Substitutions in a minibinder against a PepSY domain-containing protein

The target is a PepSY domain-containing protein from Planctomycetota.

Target sequence: MSDKCTDERKNINIAQVPAVVKAAIEKETAGCTIKKIVKKEADGKTCYAVECVKNGVEKKLKFTEEGSIVTDKGEKPKSGAGTSCC

Starting binder: SEEVEKVAKEVIEQIEKDEGVKLTLVSREKVPNPEDGITFYFYYLKSDNGKNYALVIKVRDGKIVQVKAYADDYFYIFWRDDNGTLRYKLIKN

All structures and effects on binding described here come from computation, and none has been measured.

The likely effect of Phe40Met is that binding gets much stronger. On the binder's second strand, Phe40 lies against Glu26 and Ala30 of the target, whereas methionine lies against Glu26 and Lys27. The binder's Lys58 also gains a salt bridge to Glu26, while its Asn93 loses a hydrogen bond to target Asn13. A flexible side chain may fit along this helix better than a rigid ring. This mutant becomes the parent sequence.

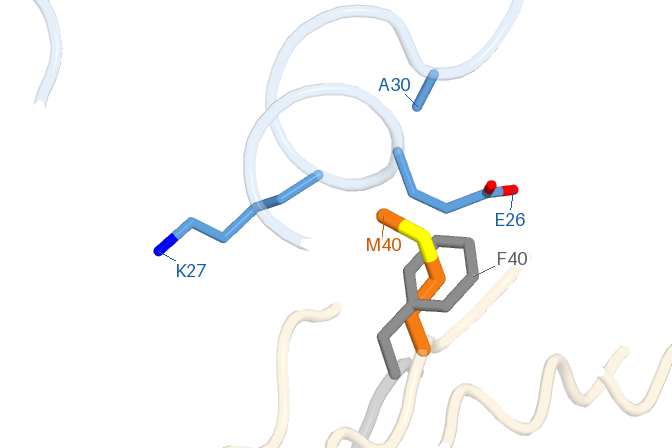
Phe40Met beside target Glu26, Lys27 and Ala30, with the old side chain gray, the new one orange and the target's residues blue. Each close-up shows one of several predicted models, with close polar atoms joined by dashes; the text goes by what most predictions agree on, which may be fewer bonds.

My guess is that Met40Phe/Asn52Thr/Lys58Arg greatly weakens binding. In the parent sequence, Met40 and Lys58 both meet target Glu26, and Asn52 rests on target Val20. The mutant cannot be placed reliably, so its contacts are unknown. Undoing the methionine probably costs something, but the other substitutions may contribute. Met40 stays.

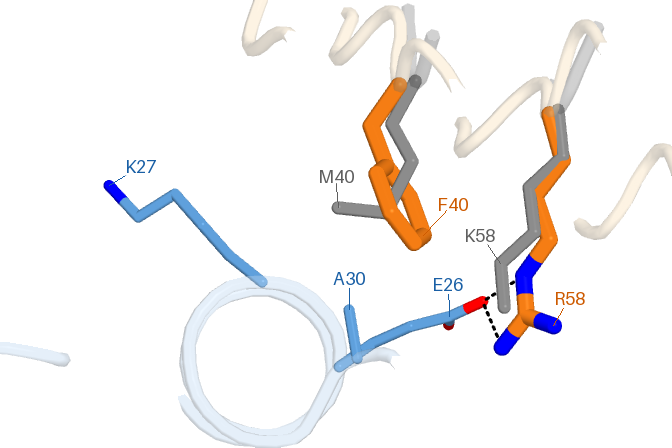
Met40Phe and Lys58Arg with target Glu26, Lys27 and Ala30.

Met40Gln/Ala54Glu/Asn93Phe is worth a look, because it is predicted to impair binding severely, again leaving no trustworthy complex. The binder's Ala54 faces target Ala19 and Ala23, where a glutamate would find no partner for its charge. Glutamine also makes position 40 more polar, and phenylalanine adds bulk where Asn93 touches target Gln16. Any of these could be responsible, and none is kept.

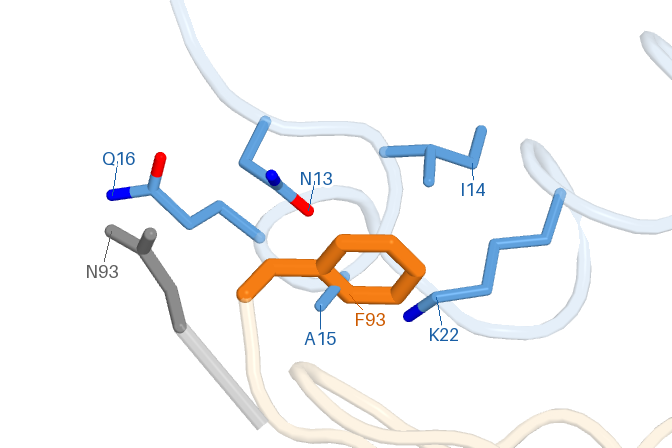
Asn93Phe laid onto the earlier design's pose, near target Asn13, Ile14, Ala15, Gln16 and Lys22.

The Glu35Asp change is predicted to be neutral for binding. Either acid in this binder loop forms a salt bridge with target Lys54, so the length of the side chain seems to matter little. The parent sequence keeps Glu35.

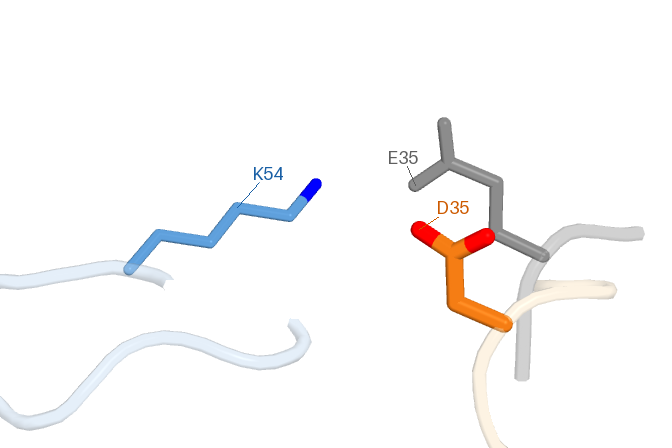
Glu35Asp with target Lys54.

The likely effect of Asp36Tyr is that binding gets neither stronger nor weaker. The loop aspartate has no persistent contact with the target, while tyrosine reaches its Ala30, Gly31 and Lys54. The extra packing brings no evident gain, for reasons the contacts don't reveal, and the substitution is set aside.

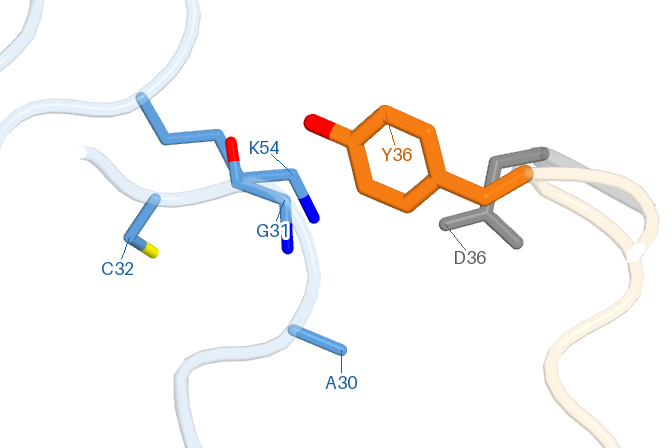
Asp36Tyr with target Ala30, Gly31, Cys32 and Lys54.

My guess is that Ala54Val/Asp73Asn/Phe75Tyr strengthens binding. On the binder's third strand, Ala54 only grazes the target, but valine settles against Ala19, Val20 and Ala23, a nonpolar patch well suited to it. Tyr75 extends the phenylalanine's contact with target Ala15 to Ile14 and Lys22, while position 73 stays peripheral. The added packing plausibly outweighs the loss of Met40's contact with target Lys27 and Asp72's backbone hydrogen bond to target Lys22, though no single substitution can take the credit. All three enter the parent sequence.

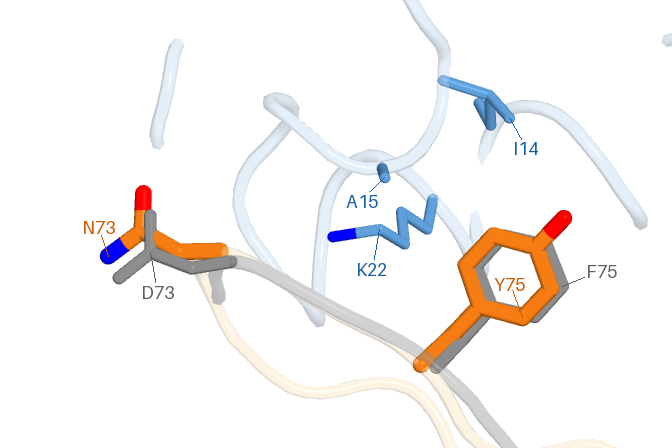
Phe75Tyr and Asp73Asn with target Ile14, Ala15 and Lys22.

Tyr43Phe/Lys51Tyr/Val67Ile is worth a look, because in the model it doesn't move binding. These strand positions make no lasting contact with the target before or after, which probably explains their tolerance. The binder's Asp72 regains its backbone hydrogen bond to target Lys22 without apparent benefit. The parent sequence is unchanged.

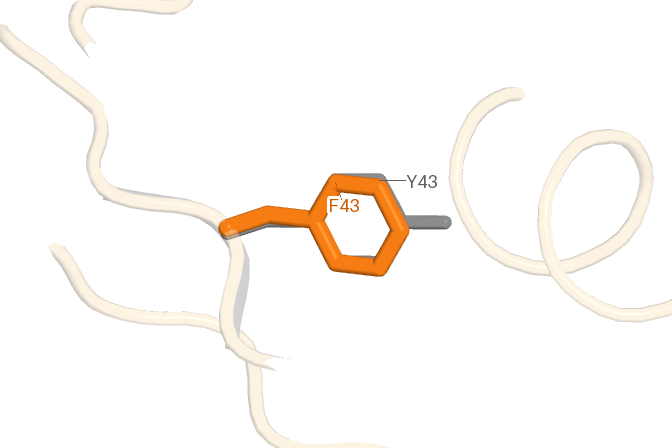
Tyr43Phe, with no target residue close enough to be drawn.

The Lys6Arg/Glu35Asp/Asn52Asp change is expected to be neutral for binding. Position 6, in the binder's helix, stays clear of the target, and Asp35 preserves the salt bridge to target Lys54. Asp52 rests on target Val20 as the similarly shaped asparagine does. Nothing is carried forward.

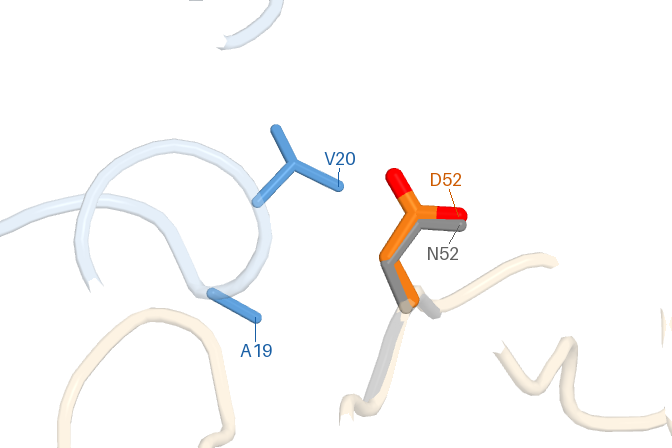
Asn52Asp with target Ala19 and Val20.

The likely effect of Glu29Leu/Lys68Glu/Ala71Val is that binding gets far weaker, and no dependable binding mode emerges. Leucine cannot replace Glu29's salt bridge to target Lys27. Glu68 puts a negative charge near target Glu26, and valine may crowd the loop where Ala71 makes a backbone hydrogen bond to target Lys22. These possible causes cannot be separated, and the mutant is dropped.

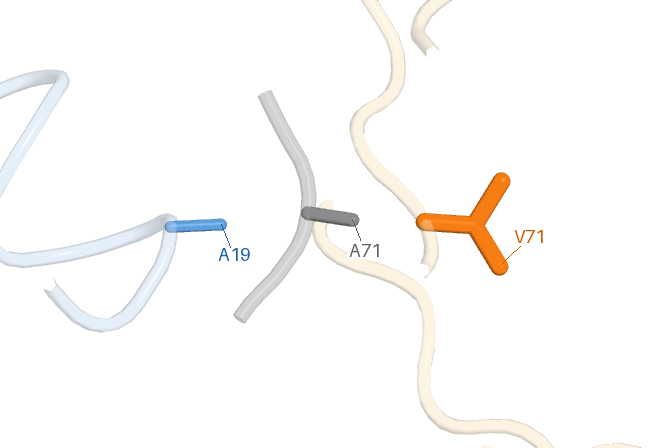
Ala71Val with target Ala19.

My guess is that Asn73Asp/Tyr74Phe/Asn93Asp leaves binding unchanged. Position 73 still only brushes the target. The hydrogen bonds from position 74 to target Ala15 and from position 93 to target Asn13 involve backbone, and both survive. The hydroxyl of Tyr74 thus looks dispensable, but the parent sequence stays as it is.

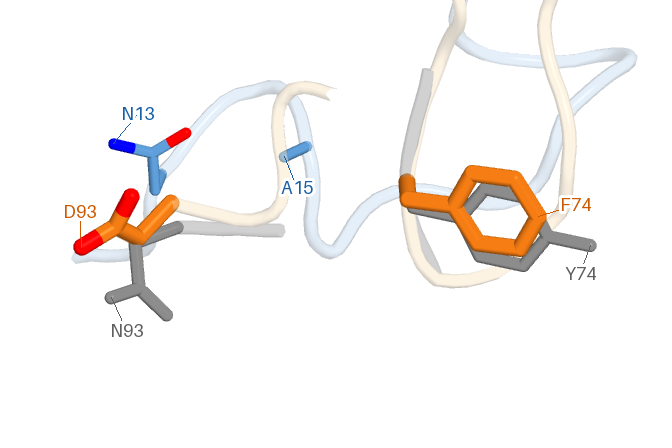
Asn93Asp and Tyr74Phe with target Asn13 and Ala15.

Glu35Phe/Phe42Asp/Tyr70Asp is worth a look, because it is predicted to impair binding drastically, with no credible complex to inspect. In the parent sequence, Phe42 covers target Ala23 and Lys27, while Tyr70 spans Ala19, Lys22, Ala23 and Glu26 and hydrogen bonds to that glutamate. Aspartates would replace this broad packing with poorly accommodated charges, and Phe35 cannot form the salt bridge to target Lys54. I suspect the lost rings most, though neither is tested alone. The mutant is discarded.

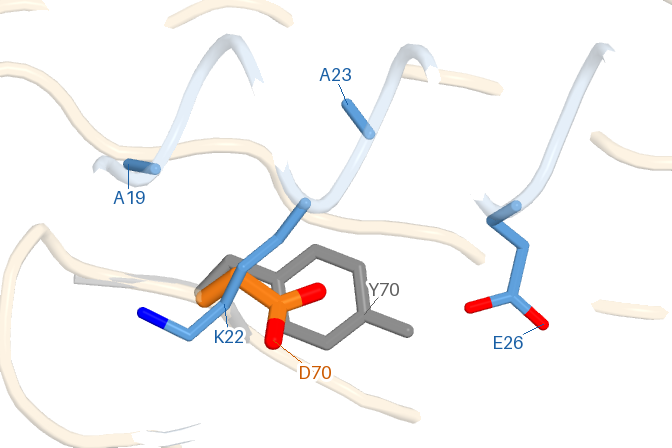
Tyr70Asp laid onto the earlier design's pose, with target Ala19, Lys22, Ala23 and Glu26.

The Tyr74Asp change is predicted to hurt binding badly. The main-chain hydrogen bond to target Ala15 persists, and the mutant even adds a backbone hydrogen bond to target Lys22 and a salt bridge from Lys68 to target Glu26. Asn52 leaves target Val20, but that hardly explains so large a drop. Since phenylalanine is tolerated here, the ring may help shape the binder's loop. Tyr74 stays.

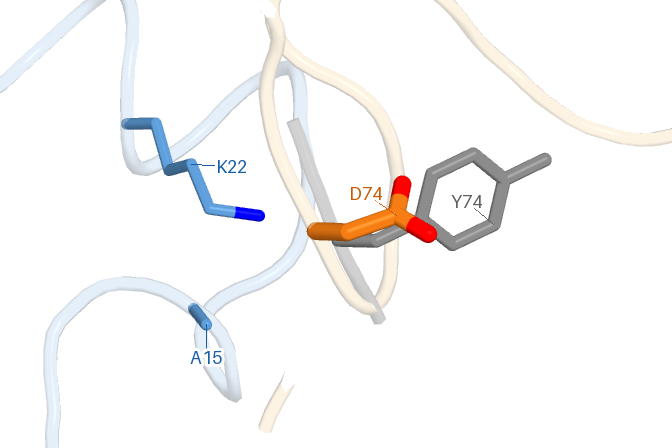
Tyr74Asp with target Ala15 and Lys22.

The likely effect of Val56Tyr/Tyr74Ile/Asn93His is that binding gets much weaker. Tyr56 reaches target Glu26, which valine only skims, and His93 exchanges the backbone hydrogen bond to target Asn13 for packing on Ala15 and Gln16. Ile74 loses the main-chain bond to Ala15. Elsewhere, Met40 and Phe42 gain contacts along the target helix, but Asn52 and Val54 lose theirs with target Val20 and Ala19, respectively. The result fits a need for a ring at position 74 without proving it, and the mutant is dropped.

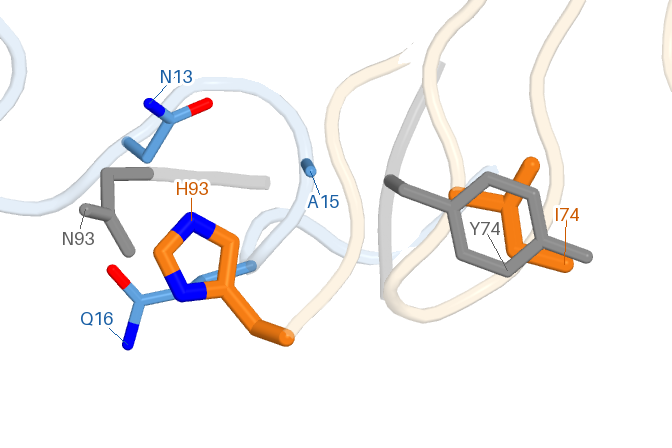
Asn93His and Tyr74Ile with target Asn13, Ala15 and Gln16, the old binder laid onto the new pose.

My guess is that Met40Leu/Tyr44Pro/Tyr70Leu leaves binding about where it is. Leu40 makes only glancing contacts, and Pro44 gives up the tyrosine's slight touch on target Ala23 and Lys27. Leu70 still covers target Lys22 and Ala23 but loses Ala19 and the hydrogen bond to Glu26. The binder also loosens around target Val20, perhaps offset by new salt bridges from Asp36 to target Lys54 and Lys68 to target Glu26. Nonpolar bulk may be enough at position 70, although none of this is adopted.

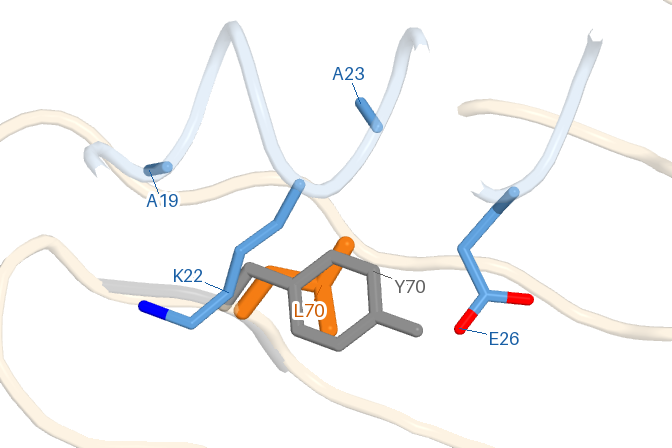
Tyr70Leu with target Ala19, Lys22, Ala23 and Glu26.

Asn33Tyr is worth a look, because it is not expected to move binding. On the binder's first strand, asparagine scarcely reaches target Ala30, whereas tyrosine lies against it and hydrogen bonds to the backbone of Lys27. Meanwhile, Asp36 replaces Glu35 as the partner of target Lys54, and Lys58 loses its salt bridge to target Glu26. Gains and losses may cancel, and the parent sequence keeps Asn33.

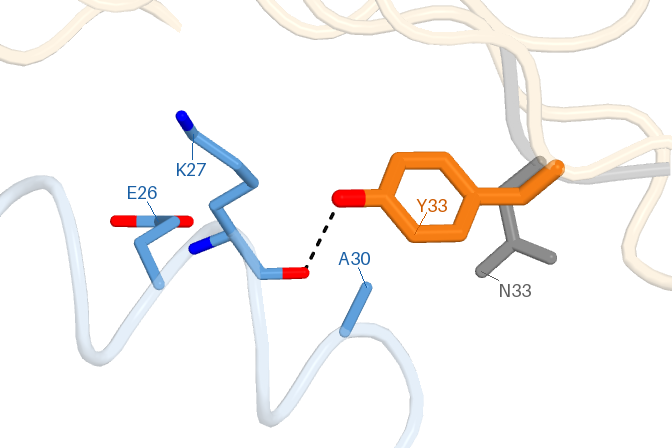
Asn33Tyr with target Glu26, Lys27 and Ala30.

The Glu35Asp/Tyr44Glu/Asn73Leu change is predicted to hurt binding. Asp35 keeps its salt bridge and is neutral alone, which points toward the other substitutions. Glu44 trades the tyrosine's faint contacts for a faint one with target Val20, from which Asn52 withdraws, and Leu73 remains marginal. A charge beside that nonpolar patch may be unwelcome, but the contacts don't settle it. The mutant is not kept.

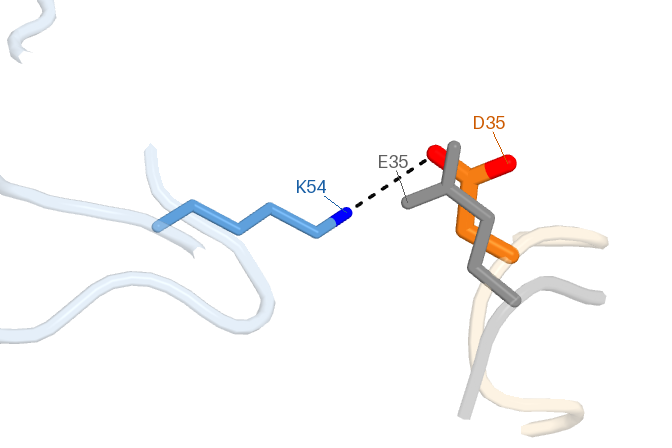
Glu35Asp with target Lys54.

The likely effect of Asn33Tyr/Asp36Tyr/Lys92Ser is that binding gets stronger. Tyr33 again lies on target Ala30 and bonds to the backbone of Lys27. Tyr36 covers target Gly31, which the aspartate only brushes, and hydrogen bonds to Lys54. Position 92 remains at the fringe of target Ala15. The binder's Asp72 recovers its backbone bond to target Lys22, while Lys58 lets go of Glu26. Each tyrosine is neutral alone, Tyr36 in an earlier parent sequence, so they may cooperate, though Ser92 could also contribute. All three are kept.

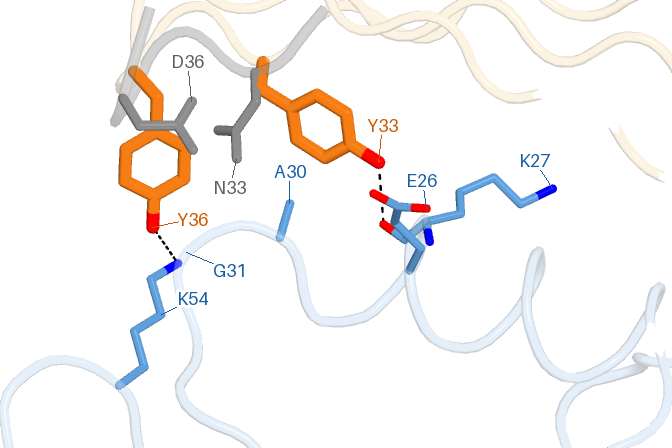
Asn33Tyr and Asp36Tyr with target Glu26, Lys27, Ala30, Gly31 and Lys54.

This mutant is the best design overall, with a confidently modelled interface and much stronger predicted binding than the starting binder. It carries Asn33Tyr/Asp36Tyr/Phe40Met/Ala54Val/Asp73Asn/Phe75Tyr/Lys92Ser.

Final binder: SEEVEKVAKEVIEQIEKDEGVKLTLVSREKVPYPEYGITMYFYYLKSDNGKNYVLVIKVRDGKIVQVKAYADNYYYIFWRDDNGTLRYKLISN

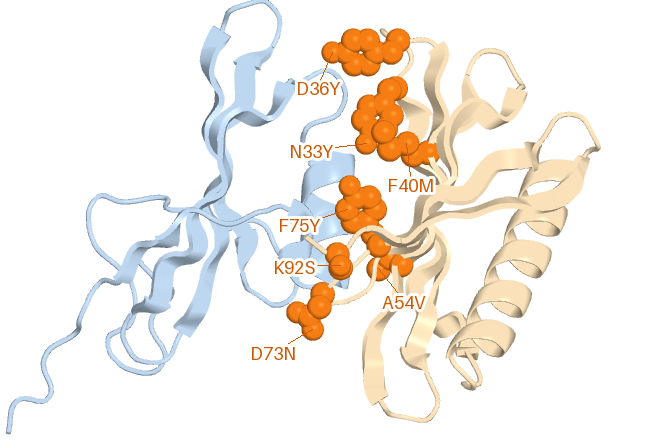
The whole final complex, with the target pale blue, the binder pale orange and the side chains that differ from the start as orange spheres.

The predictions favor a binder that lays a largely nonpolar sheet across the target's helical surface from Ala19 to Lys27. On the binder, that means methionine rather than phenylalanine at position 40, a small hydrophobic residue such as valine at 54, and substantial nonpolar side chains at 42 and 70. Around these, the favored design has Val31 and an acidic Glu29 against target Lys27, hydrogen bonds from the loop at 71 and 72 to target Ala19 and Lys22, and Tyr75 on target Ala15. Tyrosines at both 33 and 36 extend the interface to target Ala30, Gly31 and Lys54.

The predictions also favor keeping an aromatic ring at binder position 74, where aspartate alone is very damaging. Acids at 42, 44, 54, 68 and 70, and removal of the acid at 29, are best avoided, although that evidence comes only from combined substitutions. Extra contacts at the rim do not by themselves promise stronger predicted binding, particularly when existing ones are lost in exchange.